# Antibody replacements against an AraC family regulator

The target is an AraC family transcriptional regulator from Streptomyces.

Target sequence: MPWPWLEQWVISERLEAACRLLTSPQHAGLPVSAVAARCGFTSPSHFTRRFRATYGVTPREWRRHRTGEASRAVPEDRP

Starting antibody Fv, numbered sequentially along each chain: VH: EVQLVESGPGLVQPSQSLSITCTVSGFPLRLAFIHWVRQSPGKGLEWLGVISNNGNAYYNAAFISRLSITKDNSKSQVFFKMNSLQPNDTAVYYCDRLKPLIGGSGYWGQGTLVTVSA VL: DVLMTQSPLSLPVSLGDQASISCRSSQTLLEYLGYTLLEWYLQKPGQSPKLLIYKASNRAYGVPDRFSGSGSGTDFTLKISRVEAEDLGVYYCFQGQNQQGTFGGGTKLEIK

A model of the two together, with the target as the first chain:
Amino acid sequence: MPWPWLEQWVISERLEAACRLLTSPQHAGLPVSAVAARCGFTSPSHFTRRFRATYGVTPREWRRHRTGEASRAVPEDRP
Amino acid sequence: EVQLVESGPGLVQPSQSLSITCTVSGFPLRLAFIHWVRQSPGKGLEWLGVISNNGNAYYNAAFISRLSITKDNSKSQVFFKMNSLQPNDTAVYYCDRLKPLIGGSGYWGQGTLVTVSA
Amino acid sequence: DVLMTQSPLSLPVSLGDQASISCRSSQTLLEYLGYTLLEWYLQKPGQSPKLLIYKASNRAYGVPDRFSGSGSGTDFTLKISRVEAEDLGVYYCFQGQNQQGTFGGGTKLEIK
């Protein structure tokens, strides 16, 4: 790999996109597997594993907590 | 509010080491990539290195022999250390969240001037 | 190792003009996992640089749509469709391949 940090950055970017998509009101009905696919993950199980490793909760738990409770991730990129 | 604030020594003697602390707030450091860049009148902007969300550091080859970047996620601090400074290392040093994660803005610290006496 | 050459070094304009800034790399910038690590920054006087464009053509949050990035391989362009006073400053391109981040030398956008 000519870009040893790039793969980590791409995975991190895809997971952050997933966080935003999971809590978007416009995509509230989008299944977790469809969120994963939209964010560039070919395996829903790989997505869930990486998401949990990074955020400490599953994508489903993330969606639930953001709609009614404080989140551990900071959504700083939206005003 | 997202903020990055560099804290450095100001003046450094030749051949000494430089230590700068970048303190971040408004986002979880454990999820971010933090880059280090310097700016000098003679060389413009130079990318020095990056520390990944997982704590892996990657360095510009020109600096790899004398540069170390580490962090402490619990303190929201990134530590920059560069050895063997010379007068041509005089620059404003920035810690930066240069590449926003999707949908965000890039954020730079205000920079800290480091002068290496002649 | 990748050298980034910007042109022009200075670009005098009148407000409302179109502006075009070029960045050329000494090596082909490869697409990896859908990413070309090519970015554009604006530094206004007395300020830190700010990200305008990432992945060669994506606008950062809050960047007006009069800014557009394009290009691939070795040739990249930033265009401003209608220059406003707030757009004045120094523009830099950046590439991040092979752990060797490199900035261009800058292009100063200034009033005639």

Binding has not been measured, and every structure and effect described here comes from a structure prediction model.

## VH Lys99→Ser / VL Tyr35→Ile

How do smaller side chains in CDR-H3 and CDR-L1 compare with the starting design, the first parent?

The variant is predicted to bind more weakly. In the parent, VH Lys99 grazes target Trp9 and VL Tyr35 rests against target Val10. The variant has no reliable placement, and neither replacement can be blamed alone.

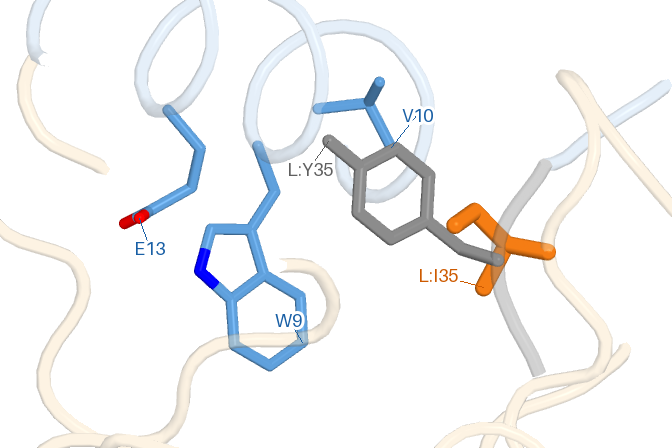
VL Tyr35→Ile, with the old side chain gray, the new one orange, and target Trp9, Val10 and Glu13 blue. Here and below, any dashes link polar atoms that lie close in one sampled model; the text goes by what most predictions agree on, which may be fewer bonds.

## VH Gly106→Asp

What happens when this CDR-H3 glycine becomes acidic?

The replacement is computed to be unfavorable. Gly106 has no stable target contact and the variant's pose is uncertain, so contacts offer no explanation. The loop may need glycine's flexibility.

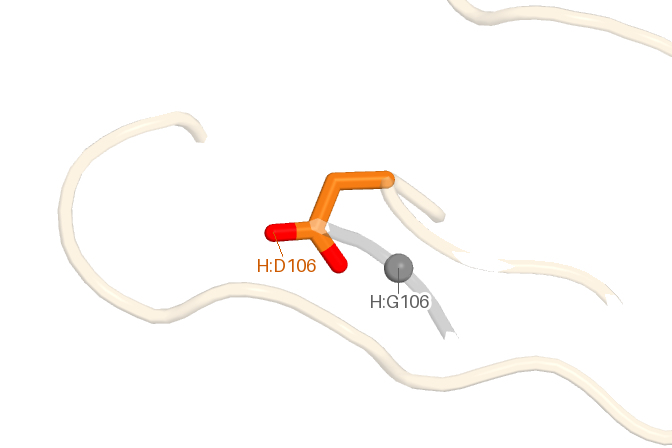
VH Gly106→Asp, with no target residue near enough to draw.

## VH Phe33→Met / VH Leu101→Asp / VH Ile102→Asp

What follows from methionine in CDR-H1 and two aspartates in CDR-H3?

The modelled interface deteriorates, leaving no dependable pose. The parent's Phe33 meets target Trp5, Gln8 and Trp9, while its Leu101 and Ile102 both lie against target Glu13. Aspartates might repel that glutamate, though losing the aromatic ring could also matter.

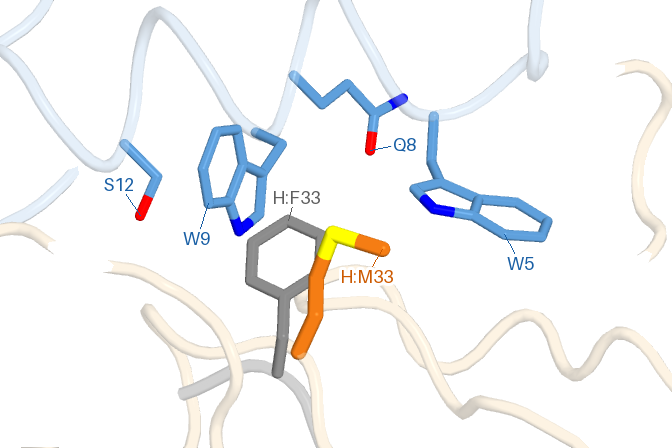
VH Phe33→Met beside target Trp5, Gln8, Trp9 and Ser12.

## VL Leu37→Val / VL Gly96→Ser / VL Gln97→Trp

How does less bulk in CDR-L1 combine with more in CDR-L3?

The combination is predicted to be tolerated, and the parent stays. Val37 loses leucine's contact with target Leu6, Ser96 packs against target Trp5 where glycine only brushed it, and Trp97 meets target Trp3 as glutamine did. Gain and loss may cancel.

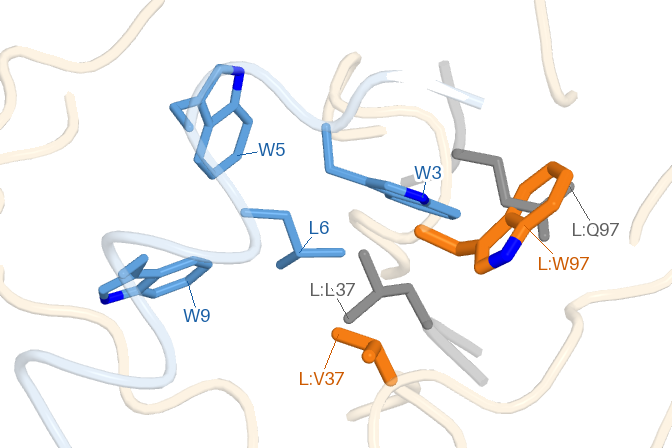
VL Leu37→Val / VL Gln97→Trp near target Trp3, Trp5, Leu6 and Trp9.

## VL Tyr35→Asn / VL Tyr61→Lys

What if tyrosines in CDR-L1 and CDR-L2 become more polar residues?

This is expected to be a weaker binder. The parent's Tyr35 touches target Val10, while its Tyr61 has no lasting contact. Without a trustworthy new pose, the cause remains open.

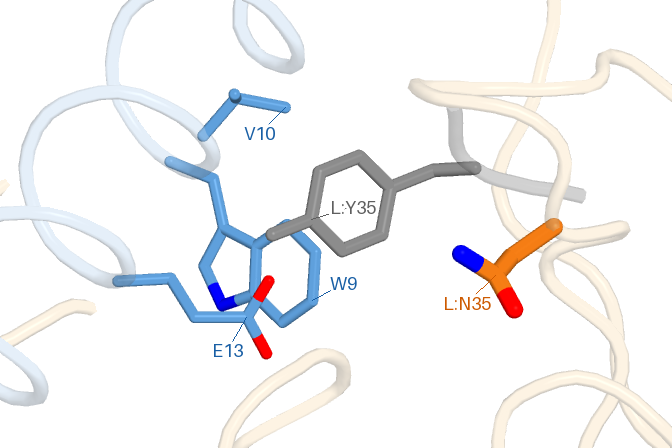
VL Tyr35→Asn, laid onto the parent's pose, with target Trp9, Val10 and Glu13.

## VH Phe27→Tyr / VH Phe33→Leu / VH Arg97→Leu

How do two CDR-H1 replacements fare alongside an uncharged residue at the base of CDR-H3?

They are predicted to be damaging together. In the parent, Phe27 makes no persistent contact, Phe33 lies against target Trp5, Gln8 and Trp9, and Arg97 forms a salt bridge with target Glu16. Leucine supplies neither ring nor charge, a plausible cost, although the variant cannot be placed reliably.

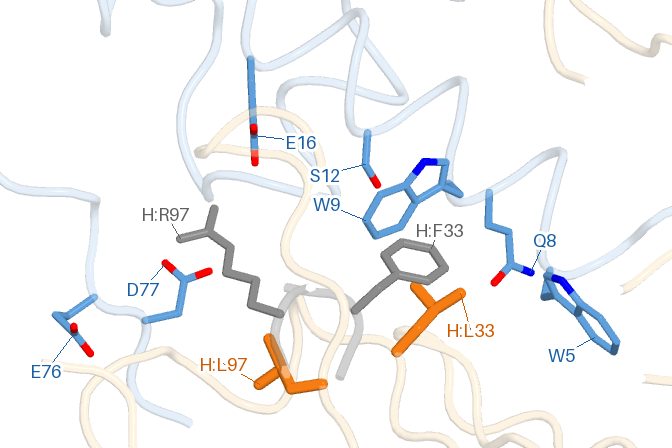
VH Phe33→Leu / VH Arg97→Leu with target residues including Trp5, Trp9 and Glu16.

## VH Tyr58→Arg / VL Leu33→Gly

What do arginine in CDR-H2 and glycine in CDR-L1 do?

Weaker binding is predicted, with no settled pose. The parent's VH Tyr58 covers target Pro4 and Trp5, and VL Leu33 meets target Glu7 and Val10. Either replacement could remove useful nonpolar packing.

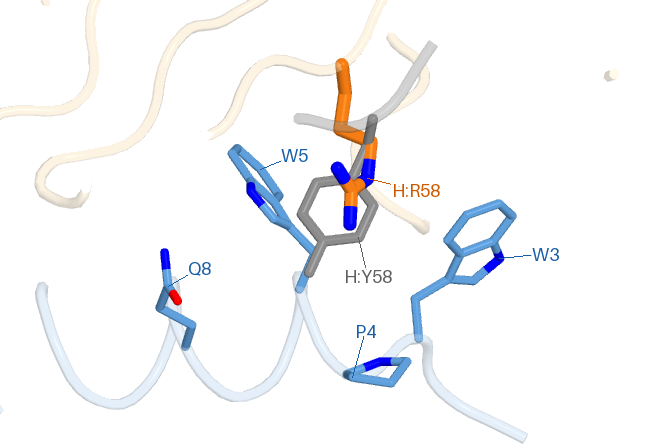
VH Tyr58→Arg beside target Trp3, Pro4, Trp5 and Gln8.

## VH Ser105→Ala / VL Leu30→His / VL Tyr35→Leu

What comes of alanine in CDR-H3 with two CDR-L1 replacements?

Predicted binding is about the same, so the parent is retained. VL Leu35 preserves packing against target Val10, suggesting that the ring is dispensable. VH Ala105 and VL His30 make no steady contact. Elsewhere, VH Lys99 gains a salt bridge to target Asp77, while VL Gln97 leaves target Trp3.

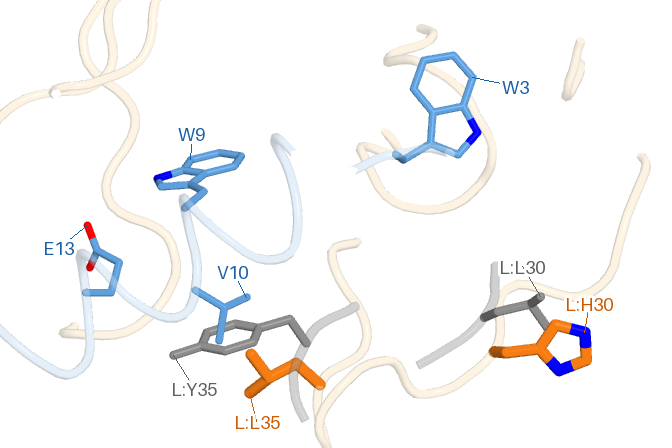
VL Tyr35→Leu / VL Leu30→His with target Trp3, Trp9, Val10 and Glu13.

## VL Gly96→Asn

How does asparagine fare at this CDR-L3 position?

It is computed to be unfavorable. Gly96 just reaches target Trp5, and the variant has no clear pose. Asparagine may be harder to fit into the parent's arrangement than glycine or the serine tried earlier.

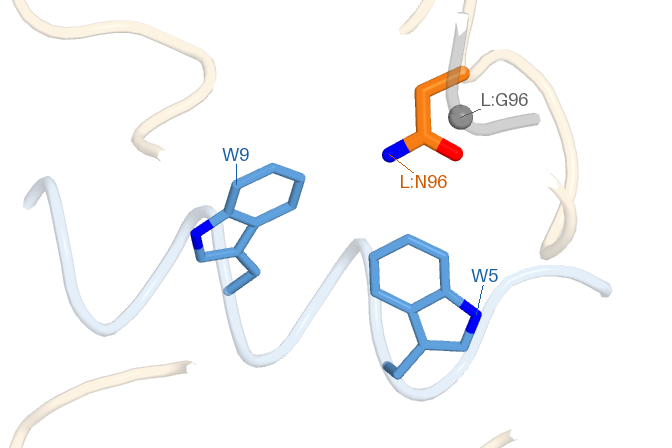
VL Gly96→Asn near target Trp5 and Trp9.

## VL Tyr32→Asp / VL Tyr35→Lys

What if two CDR-L1 tyrosines take opposite charges?

The pair is predicted to be tolerated, without displacing the parent. Tyr32 originally packs against target Trp3, Leu6 and Glu7. In a shifted pose, Asp32 meets target Val10 and forms a salt bridge with target Arg14, while Lys35 loses tyrosine's contact with that valine. The new charge pair may offset lost packing.

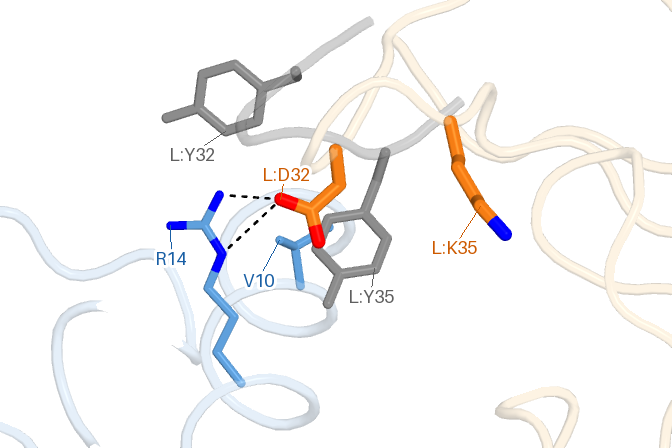
VL Tyr32→Asp / VL Tyr35→Lys near target Val10 and Arg14, with the parent laid onto the new pose.

## VH Arg30→Gln / VH Asn56→Tyr / VH Leu101→Phe

What results from one replacement in each VH CDR?

The variant is expected to be a weaker binder. In the parent, Arg30 skims target Thr54, Asn56 has no regular partner, and Leu101 rests on target Glu13. Phenylalanine might fit poorly there, but the new pose is uncertain and no replacement is isolated.

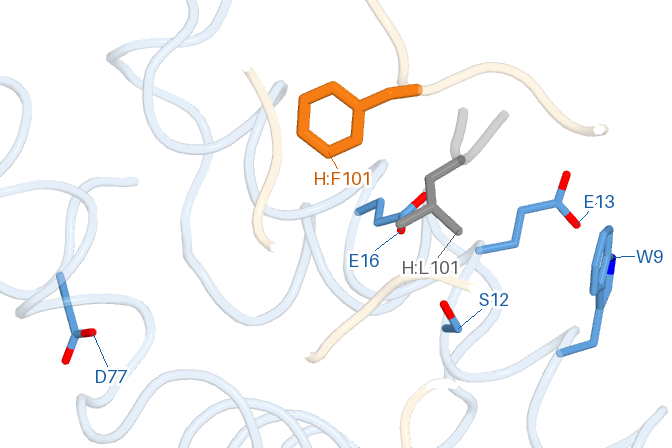
VH Leu101→Phe with target residues including Trp9, Glu13 and Glu16.

## VL Gly96→Asn / VL Gly101→Thr

What happens when Asn96 is paired with threonine in the same CDR-L3 loop?

The modelled interface improves, and this design becomes the parent. The pose shifts, and both new residues hydrogen-bond to target Trp3, where the glycines offered little or no target contact. Framework VH Trp47 also gains packing against Trp3, while VL Gln97 loses it. Since Asn96 alone is unfavorable, Thr101 appears to permit an arrangement that gives it a polar partner.

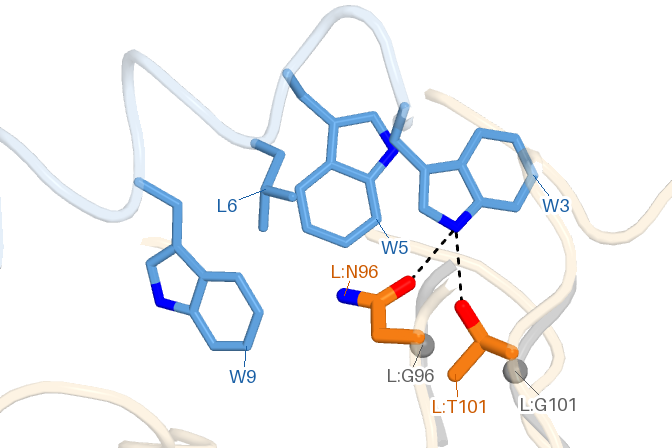
VL Gly96→Asn / VL Gly101→Thr near target Trp3, Trp5, Leu6 and Trp9, with the parent laid onto the new pose.

## VH Gly103→Asn

What does an amide side chain do at this CDR-H3 position?

The variant is predicted to bind much more tightly and is carried forward. Gly103 has no steady contact, whereas Asn103 hydrogen-bonds to target Glu13 and Arg20, with backbone atoms also joining in at Glu13. An amide both donates and accepts hydrogen bonds, which probably suits these oppositely charged neighbours. VH Lys99 also no longer sits close to the like charge of target Arg20.

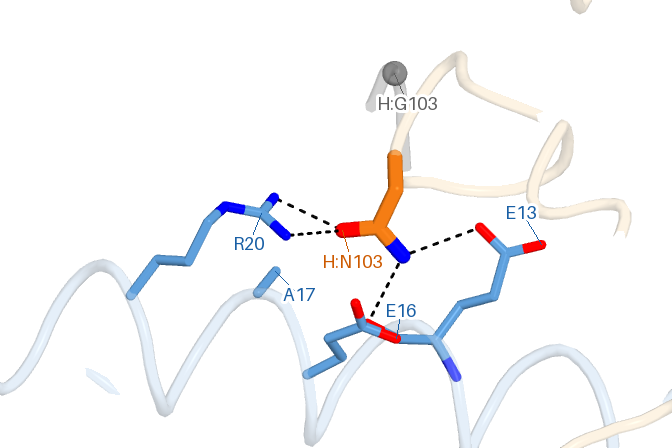
VH Gly103→Asn beside target Glu13, Glu16, Ala17 and Arg20.

## VH Leu98→Ile / VH Ser105→Ala / VL Thr36→Ile

How does this parent respond to nonpolar replacements in CDR-H3 and CDR-L1?

The set is predicted to be advantageous and makes the next parent. VH Ile98 gives up leucine's packing and backbone hydrogen bond with target Trp9, now only grazing it. VH Ala105 brushes target Asp77, and VL position 36 still lacks a stable contact. A new salt bridge from VH Lys99 to target Glu76 may explain the gain, but no single replacement can be credited.

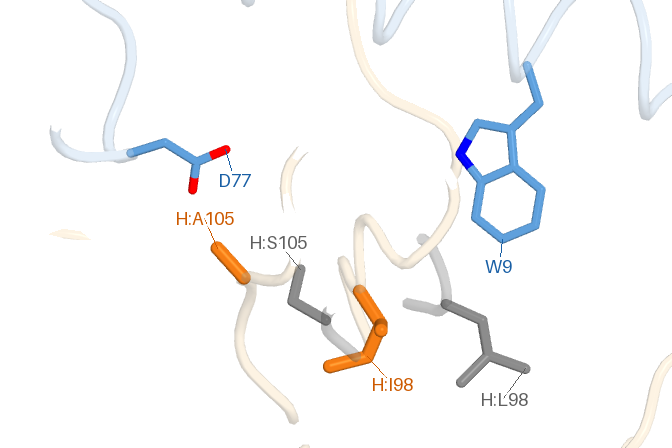
VH Leu98→Ile / VH Ser105→Ala with target Trp9 and Asp77.

## VL Tyr32→Glu / VL Leu33→Val

What is the effect of glutamate and valine side by side in CDR-L1?

The modelled interface deteriorates sharply, and the parent stays. Tyr32 packs against target Pro2 and Leu6 and hydrogen-bonds to the backbone of target Glu7. Glu32 keeps only the proline contact, while Val33 still meets target Val10. VH Arg97 and Lys99 also lose their salt bridges to target Glu76. Unlike the earlier Asp32, this acid finds no compensating bridge to target Arg14.

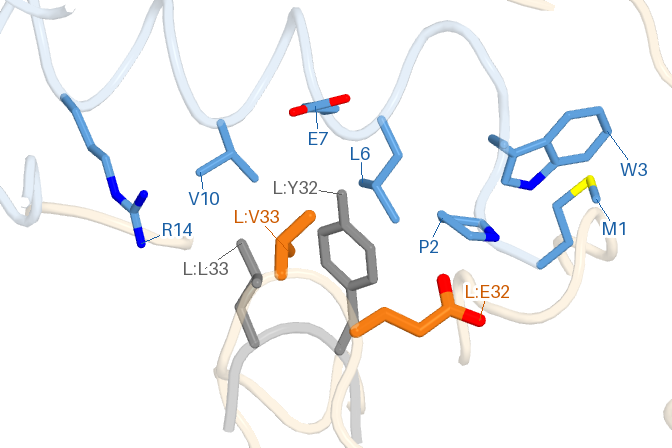
VL Tyr32→Glu / VL Leu33→Val with target residues including Pro2, Leu6, Glu7 and Val10.

## VL Tyr32→Met

How does methionine alone compare with that tyrosine?

It is computed to be strongly unfavorable. Met32 keeps contact with target Leu6 but loses target Pro2 and the hydrogen bond to target Glu7. The VH contacts with target Glu76 disappear again. In this pose, nonpolar bulk seems unable to stand in for tyrosine's ring and hydroxyl.

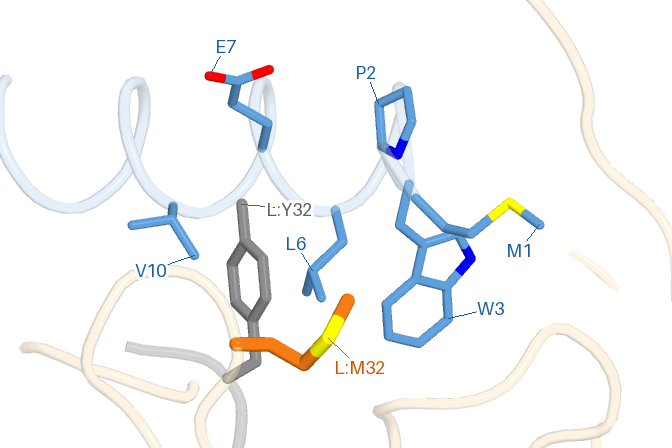
VL Tyr32→Met with target residues including Pro2, Leu6 and Glu7.

## The resulting design and what the target favors

The best design overall carries VH Leu98→Ile / VH Gly103→Asn / VH Ser105→Ala / VL Thr36→Ile / VL Gly96→Asn / VL Gly101→Thr. It is expected to be a far stronger binder than the start, and its interface is modelled with confidence.

Final sequence: VH: EVQLVESGPGLVQPSQSLSITCTVSGFPLRLAFIHWVRQSPGKGLEWLGVISNNGNAYYNAAFISRLSITKDNSKSQVFFKMNSLQPNDTAVYYCDRIKPLINGAGYWGQGTLVTVSA VL: DVLMTQSPLSLPVSLGDQASISCRSSQTLLEYLGYILLEWYLQKPGQSPKLLIYKASNRAYGVPDRFSGSGSGTDFTLKISRVEAEDLGVYYCFQNQNQQTTFGGGTKLEIK

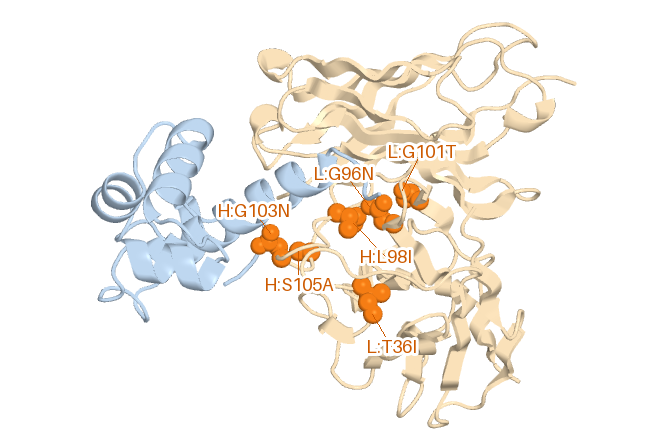
The whole final complex, with the target pale blue, the binder pale orange, and side chains that differ from the start as orange spheres.

Along the target's N-terminal stretch, from Pro2 to Val10, the predictions favor aromatic and aliphatic packing, supplied by VH Phe33, Trp47 and Tyr58 and VL Tyr32, Leu33 and Leu37. They also favor the polar pair VL Asn96 and Thr101 beside target Trp3.

At the target's charged surface, they favor an amide at VH 103 linking target Glu13 and Arg20, next to aliphatic VH Leu101 and Ile102. Basic VH Arg97 and Lys99 complement target Glu16 and Glu76, with the lysine also reaching target Asp77.

The predictions argue against Asp at VH 106, VL Asn96 without Thr101, and Met or Glu at VL 32 in the final pose. Acids at VH 101 and 102 and loss of the rings at VH 33 or 58 also look risky, although that evidence comes only from combined replacements.